# Fitting a nanobody to a Nudix hydrolase domain-containing protein

The site on this Nudix hydrolase domain-containing protein mixed hydrophobic side chains with charged ones. A binder had to cover the nonpolar surface without stranding nearby charges away from water or a partner.

Target sequence: MPKQIKKVQQLDKQDFDFELFYKNLEKVSGKDYILLDPDPKQLFKKIKKSCELIKAAGGLVKNVKGNYLFIFRNKKWDLPKGKVEKDEKMKEAALREVEEECGVKILTNDEKLCKTYHVYTLGSKLVLKKTNWYSMTVKGEPKLIPQKEEGITKASWLSKLELNQVLKNTYPSIVQVMEVGGLLEDNIVVKPALHAIKKI

Starting nanobody: QLQLVESGGGLVQAGGSLRLSCTASGRTLVMGWFRQGPGKEREFVALIKVYTGETYYADSVKGRFTISRDNAKNTLYLQMNSLKSEDTAVYYCAATSPADEFPFILNYWGKGTRVTVSS

In silico complex, binder last:
């Protein structure tokens, strides 16, 4: 059983101060929270207004073998992503960050898959990072060069059969991207036909 | 459009056991159980992160209730043991959807299933 302590808080809408709440979470570290509110979308809009917005973009990259590009950073599986630069469009930033972080050339930079959100403290400010995710392809199966100065210790092409290791050790936002991208539709562990026959 | 259907509620004597089920019509990332007792506000019971299997419980049910999921049937369970009169409530299944912009919000709720614990 996990050792994390889960807390449930019923919110008083008139008195809720998210910045104070969040900074107190950092002091207690290792705990997850569930916030109960009759209008959680409106609650989140209020939370957004208390944060400085940072825009990021990343990619879900598929190769010719149908394998997907994953990185290992901060002891967790993740997808390549980074901050959008001044005057840079979100889609262009996604392509640049994937190519820089993984040492690859992207063949197609296709549709936006979804958005994800992450809150953290930067100095004395509370930051909300909004990440746009794009579907991408590469030619063949290029070698990967993880950008170690960004803390990426591994970059890998993973088949759908290998995704359980990601699911055991990743962020909820990455699971959302995987689901929207169709990586989890057919959770096929192993079929005998895949190992029994190698005929041309 | 994600739909959740609970079942398994009923009348049970204190000290007894009951298993609730919730079938989801689509994919989910987080699922959980909430309950509302007579004259009380809705309260958290248990939560599971679907793809990691990580579970969370309210203090009032730890050690007595177990949340689990059957991925093949897309069905959430709540095994309730050592039931007490204070467990009497309507139990609601709740879930997130990966298609939502805010997948950390439990936007989808079942109609609930009634559990009555008699002494």
């Amino acid at each position: 059983m996990p050792k994390q302590i889960k807390k449930v808080q019923q919110l008083d809408k008139q008195d809720f101060d998210f910045e104070l709440f969040y900074k107190n979470l950092e002091k207690v570290s290792g705990k997850d929270y569930i916030l109960l509110d009759p209008d959680p979308k409106q609650l989140f809009k209020k939370i957004k207004k208390s944060c400085e917005l940072i825009k990021a973009a990343g990619g879900l990259v598929k190769n010719v073998k149908g394998n997907y590009l994953f990185i290992f950073r901060n002891k967790k599986w993740d997808l390549p992503k980074g901050k959008v630069e001044k005057d840079e469009k979100m889609k262009e930033a996604a392509l640049r960050e994937v190519e820089e972080e993984c040492g690859v050339k992207i063949l197609t930079n296709d549709e936006k898959l979804c958005k994800t959100y992450h809150v953290y403290t930067l100095g004395s400010k509370l930051v909300l990072k909004k990440t746009n995710w794009y579907s991408m392809t590469v030619k063949g199966e290029p070698k990967l060069i993880p950008q170690k100065e960004e803390g990426i210790t591994k970059a890998s092409w993973l088949s759908k059969l290998e995704l359980n290791q990601v699911l055991k050790n990743t962020y909820p936002s990455i699971v959302q991207v995987m689901e929207v991208g169709g990586l989890l539709e057919d959770n096929i562990v192993v079929k005998p036909a895949l190992h029994a026959i190698k005929k041309i | 459009q994600l739909q959740l259907v609970e079942s398994g509620g009923g009348l049970v004597q204190a000290g007894g056991s009951l298993r609730l089920s919730c079938t989801a019509s689509g994919r989910t990332l987080v699922m959980g159980w909430f309950r509302q007792g007579p004259g009380k506000e809705r309260e958290f019971v248990a939560l599971i992160k679907v793809y990691t299997g990580e579970t969370y419980y309210a203090d009032s049910v730890k050690g007595r209730f177990t949340i689990s999921r059957d991925n093949a049937k897309n069905t959430l369970y709540l095994q309730m043991n050592s039931l007490k009169s204070e467990d009497t409530a309507v139990y609601y299944c709740a879930a997130t959807s990966p298609a939502d912009e805010f997948p950390f919000i439990l936007n989808y709720w079942g109609k609930g299933t009634r559990v009555t614990v008699s002494s």

Nothing was measured at the bench: all structures and outcomes were model predictions. Numbering runs sequentially along each chain, not by an antibody scheme.

Initially, the binder's CDR1 and CDR2 loops met the helix bearing target E179, CDR3 reached target F44, K115 and Y117, and the framework covered target I34 and L36. Each trial was made from and compared with the reference, the best design so far.

## Trial 1: T55V and Y56R

T55V with Y56R ranked worse. At the end of CDR2, T55 had grazed the target's N-terminus, while Y56 lay against target K6 and hydrogen-bonded to D32. The variant could not be placed reliably, so losing the tyrosine's contacts was only a possible cause.

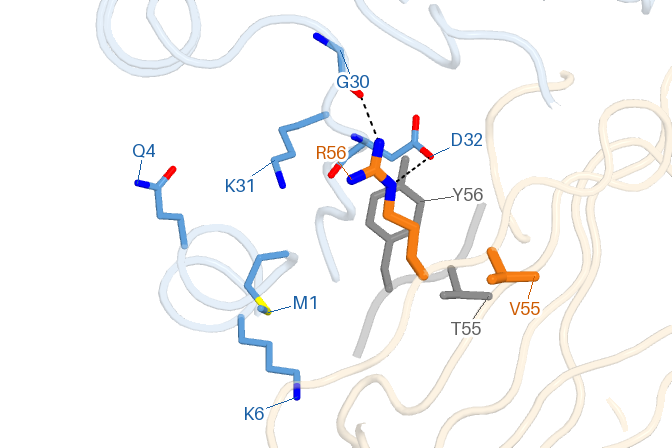
Y56R and T55V near target K6 and D32, with old side chains gray, new ones orange and target residues blue. Here and below, any dashes link polar atoms that lie close in one sampled model; the discussion ignores those that don't recur across predictions.

## Trial 2: K49E and E101D

The predicted effect of K49E and E101D was negative. K49 in CDR2 had brushed target D32; E101 in CDR3 had formed a salt bridge with target K115 and a hydrogen bond with Y117. No dependable pose emerged. Charge repulsion or aspartate's shorter reach could have contributed.

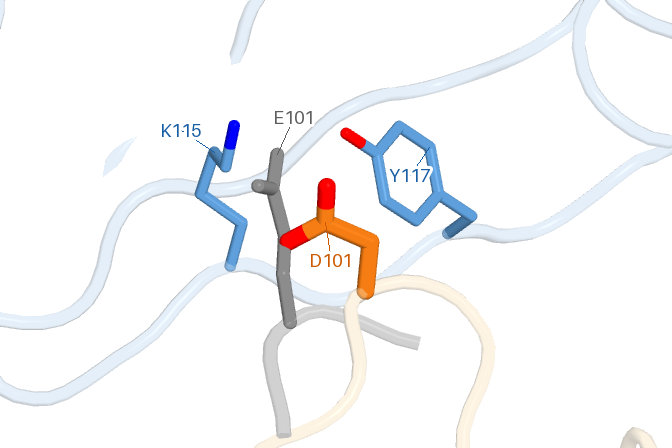
E101D beside target K115 and Y117.

## Trial 3: P98K and I105V

P98K and I105V, both in CDR3, gave a predicted loss. P98 had rested on target E179 and I105 on target P40. Removing proline may have loosened the loop, and valine offered less surface, but the variant's placement was uncertain.

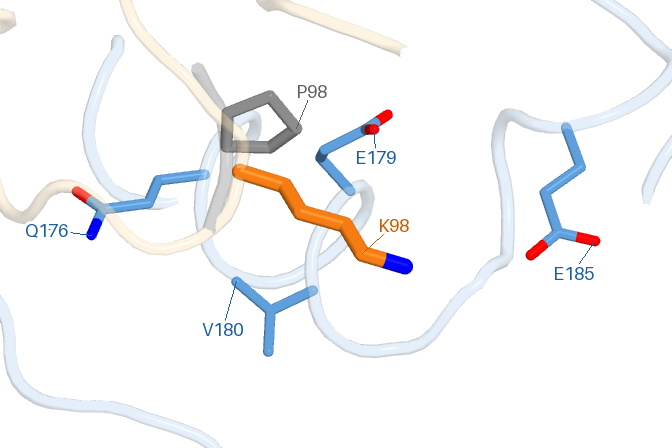
P98K near target Q176, E179 and V180.

## Trial 4: Y51W

Y51W left the ranking about level and was not kept. In CDR2, tryptophan covered target V175, E179 and L184 as tyrosine had, without the hydrogen bond to E179. The pose shifted, and binder R27 stopped packing against target E185. The larger ring perhaps offset these losses.

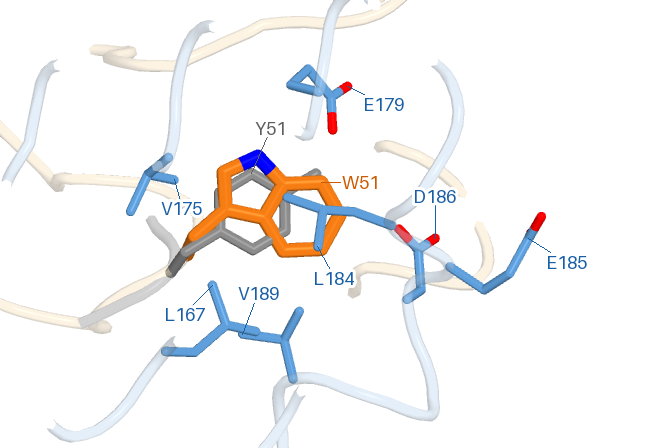
Y51W among target V175, E179 and L184.

## Trial 5: K49R and Y51W

K49R with Y51W ranked better and became the reference. Where lysine had only brushed target D32, arginine formed a salt bridge with it and also lay against target P172. The pose moved, and W51 made the same contacts as in trial 4. Since Y51W alone was neutral, the gain pointed to arginine's long reach and broad charged group, at least alongside tryptophan.

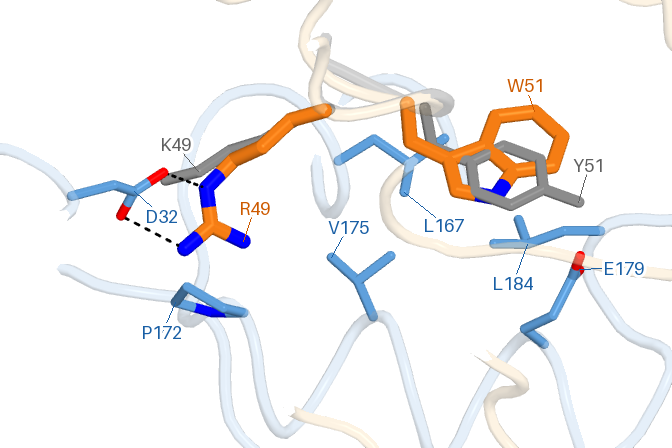
Y51W and K49R with target D32, P172, E179 and L184.

## Trial 6: W51N and F104M

W51N and F104M produced a large predicted loss. W51 had covered target V175, E179 and L184, and F104 in CDR3 had met target F44 and Y117. No reliable complex was found, plausibly because two aromatic contacts were removed together.

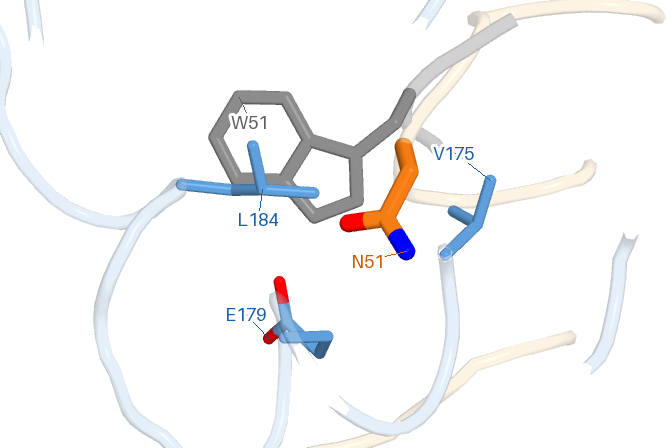
W51N beside target V175, E179 and L184.

## Trial 7: P98N and F102N

With P98N and F102N, the design ranked worse. Position 98 lost a backbone hydrogen bond to target Q176 and most of its contact with V180. Position 102 kept target F44 but lost Y117, and in the shifted pose binder F104 left both rings. The polar replacements seemed to disturb CDR3 packing beyond their own positions.

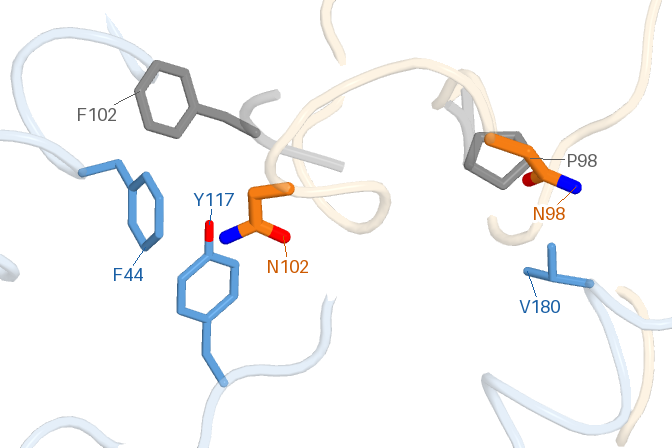
P98N and F102N near target F44, Y117 and V180, with the old binder laid onto the new pose.

## Trial 8: N107D

N107D was predicted to be roughly neutral and was not retained. Late in CDR3, asparagine had no steady partner, and aspartate only grazed target K41, without a salt bridge. Contacts gained elsewhere, including a hydrogen bond from binder E101 to target Y117, brought no clear benefit.

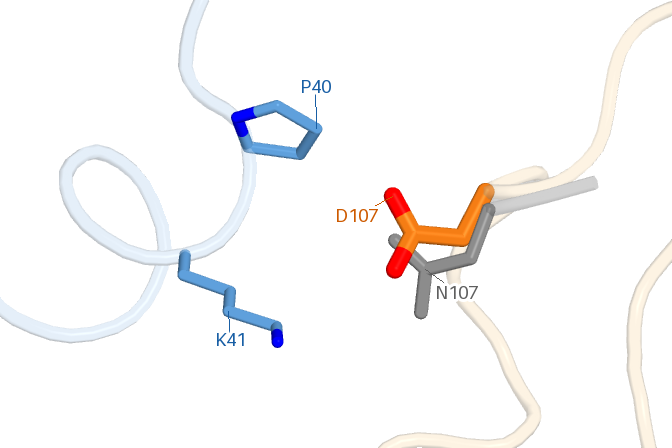
N107D near target P40 and K41.

## Trial 9: P103L

P103L brought a predicted gain and was carried forward. Proline in CDR3 had contacted target Y117 and Q176; leucine reached target C114 and V180, surfaces that probably suited its larger hydrophobic side chain. The binder also resettled: its R49 switched salt bridges from target D32 to E179, and its W51 traded target E179 for E185.

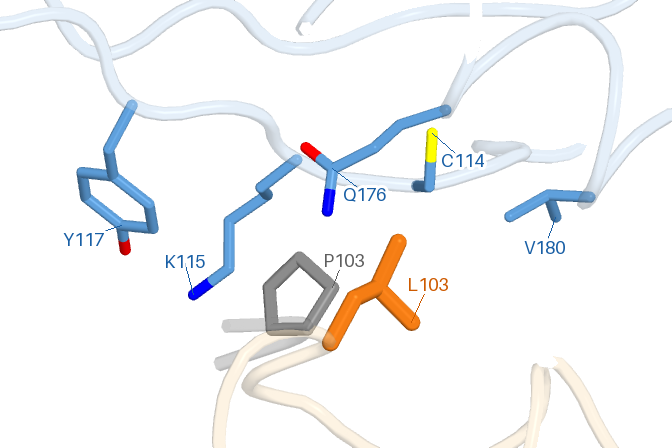
P103L among target C114, Y117, Q176 and V180.

## Trial 10: W51Y and T96P

W51Y with T96P ranked far worse. W51 had lain against target L184 and E185, whereas T96, at the base of CDR3, had no steady contact. The variant lacked a trustworthy pose. Tyrosine had matched tryptophan in an earlier background, so suspicion fell on proline distorting the loop, though it was not tested alone.

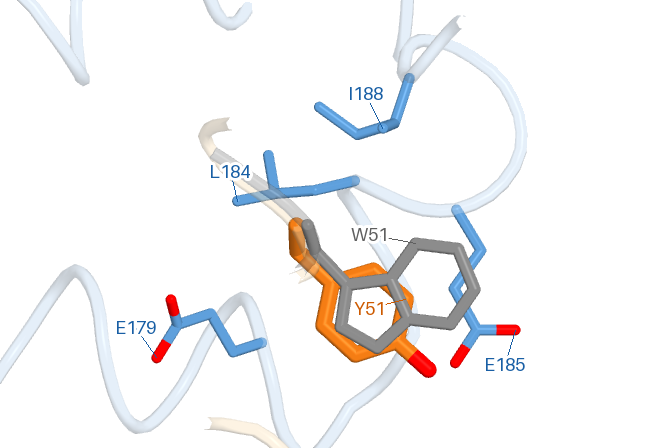
W51Y near target L184 and E185, with the variant laid onto the earlier design's pose.

## Trial 11: L103M and F104V

For L103M and F104V, the predicted effect was strongly negative. These CDR3 neighbours had together covered target C114, V180, F44 and Y117, and no convincing placement remained. Both replacements were hydrophobic, suggesting that size and shape mattered too.

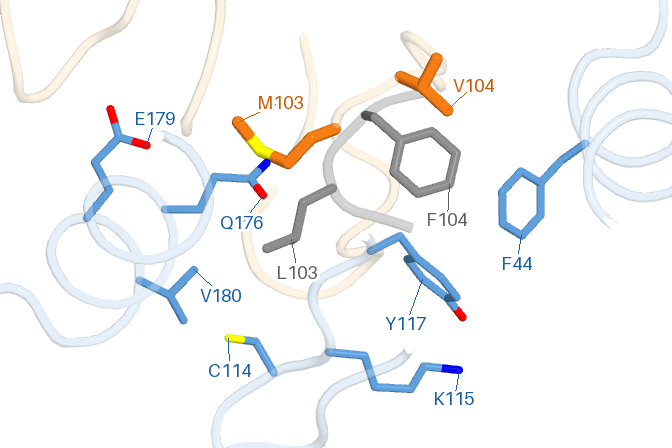
L103M and F104V near target F44, C114, Y117 and V180, with the variant laid onto the earlier design's pose.

## Trial 12: R27N and W51F

R27N and W51F together ranked worse. In CDR1, R27 had hydrogen-bonded to the backbone of target E179 and V180 and formed a salt bridge with E185; asparagine held none of these. Binder F51 still covered target L184 and E185 and added E179, making the missing arginine the likelier cause.

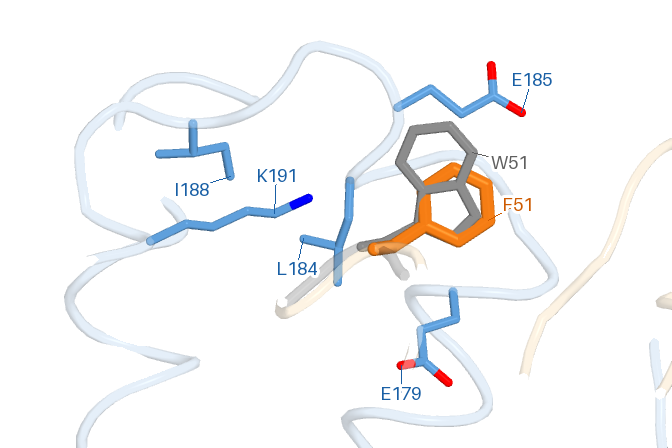
W51F beside target E179, L184 and E185.

## Trial 13: W51L and L103F

W51L with L103F led to a large predicted loss. Position 51 kept target L184 but exchanged E185 for V175, while position 103 moved from target C114 and V180 to T116 and Q176. As the pose shifted, binder R49 lost its salt bridge to target E179, although binder R27 gained one. Redistributing bulk between the loops may have spoiled the fit.

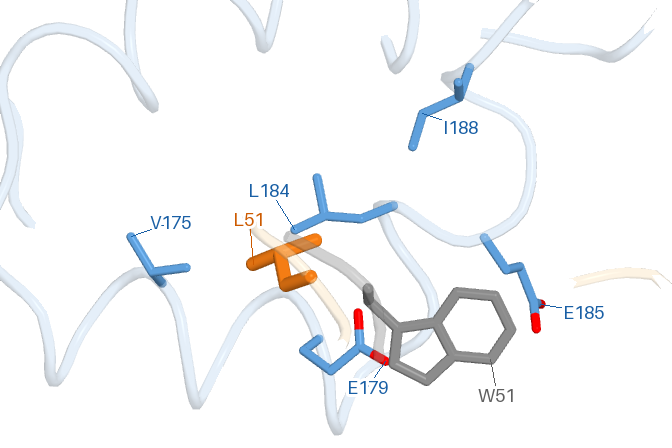
W51L among target V175, L184 and E185.

## Trial 14: E54I

E54I made little difference to the ranking, and the reference stood. Both side chains merely skimmed target K3, so this CDR2 position apparently offered isoleucine little to bury against.

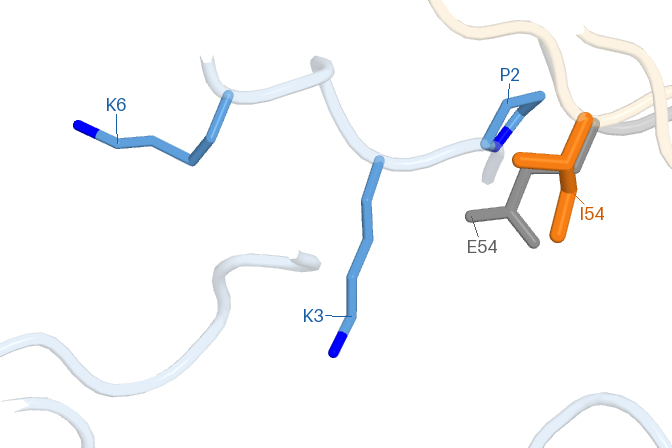
E54I near target P2, K3 and K6.

## Trial 15: D100S and N107D

The predicted effect of D100S with N107D was positive, and both CDR3 mutations entered the reference. Position 100 had no steady contact before or after, and D107 only grazed target K41, so local contacts did not explain the result. In the shifted pose, binder F44, R49 and Y56 gained packing against target L36, E179 and I34 respectively, while some other contacts disappeared. N107D's earlier neutrality hinted at D100S or the combination, but the background had since changed.

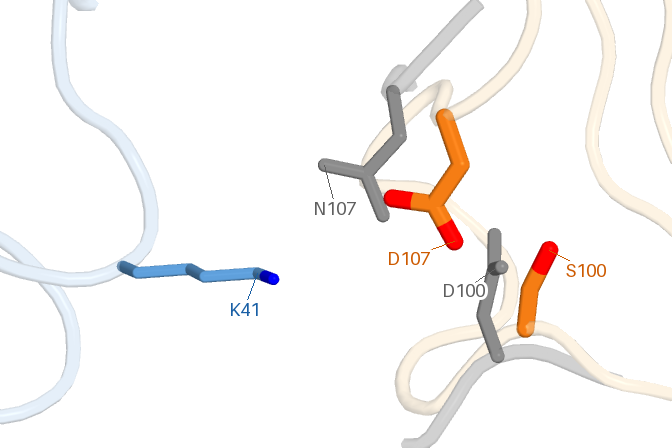
N107D and D100S with target K41.

## Trial 16: R49E

R49E ranked far worse. Arginine had both packed against target E179 and paired with its charge. The variant could not be positioned with confidence; most likely, glutamate turned that attraction into repulsion.

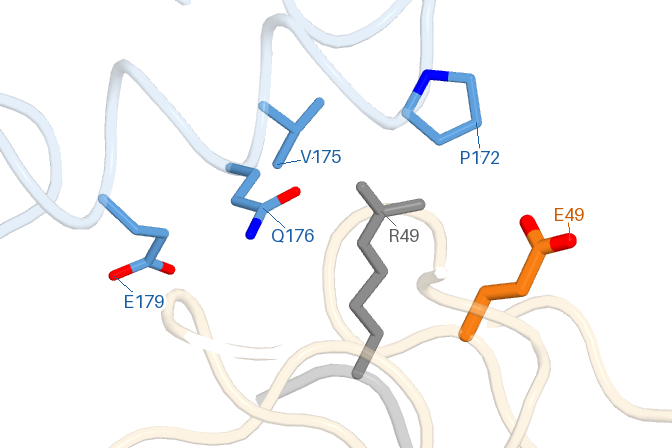
R49E near target P172, Q176 and E179.

## Trial 17: E54S

E54S resulted in a predicted loss. Glutamate had sat close to the like charge of target D32, whereas serine just reached target M1. Relief of repulsion could not explain a loss, but the altered pose might have: binder R49 and Y56 lost packing, and binder E101 swapped its salt bridge from target K115 to K41.

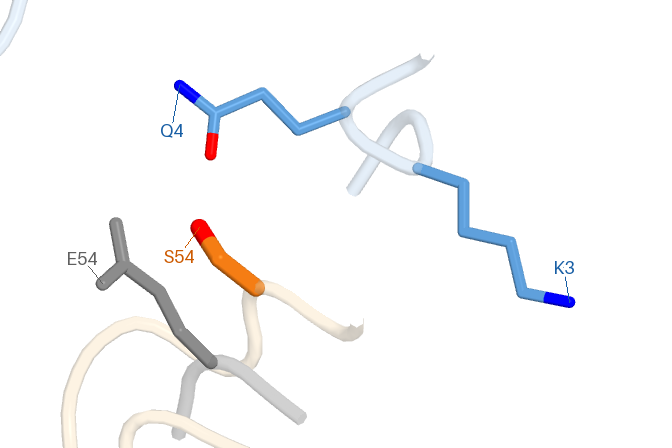
E54S near target K3 and Q4.

## Trial 18: L29F

L29F had a strongly negative predicted effect. Leucine in CDR1 had fitted against target E179 and V180; phenylalanine lay on target Q176 instead. The ring was probably too bulky, since the binder shifted and its R49 lost both packing and the salt bridge with target E179.

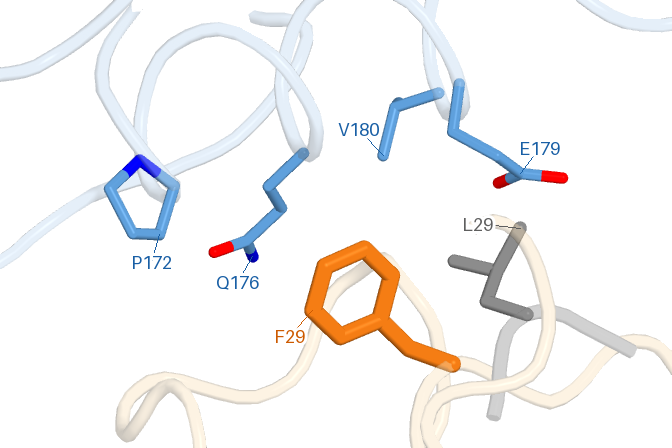
L29F among target Q176, E179 and V180.

## The final design

The best design came from trial 15 and ranked far better than the start, with a confidently predicted interface. It carried K49R, Y51W, D100S, P103L and N107D.

Final sequence: QLQLVESGGGLVQAGGSLRLSCTASGRTLVMGWFRQGPGKEREFVALIRVWTGETYYADSVKGRFTISRDNAKNTLYLQMNSLKSEDTAVYYCAATSPASEFLFILDYWGKGTRVTVSS

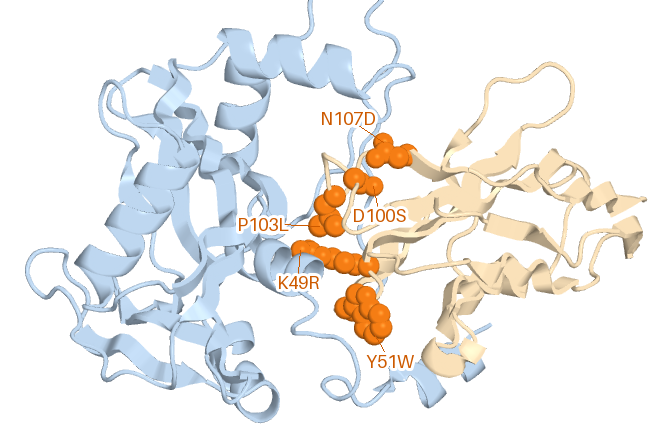
The final complex, with the target pale blue, the binder pale orange and side chains that differ from the start as orange spheres.

## What the predictions favored

Around the target's acidic E179 and E185, the predictions favored arginines at binder positions 49 and, less directly shown, 27. Beside them, leucine at 29 fitted against target E179 and V180, and a large aromatic at 51 covered target L184.

In CDR3, leucine was preferred to proline at 103. The better designs also kept E101 for target K115, F102 for target F44 and Y117, and I105 for target P40. They retained F104 as well, although it was not among the final contacts. These four were changed only in paired mutations, so their individual importance remained uncertain.

The clearest changes to avoid were an acid at 49 and phenylalanine at 29, followed by serine at 54. Pairs that replaced an aromatic at 51, 56, 102 or 104 with a nonaromatic side chain also consistently ranked worse.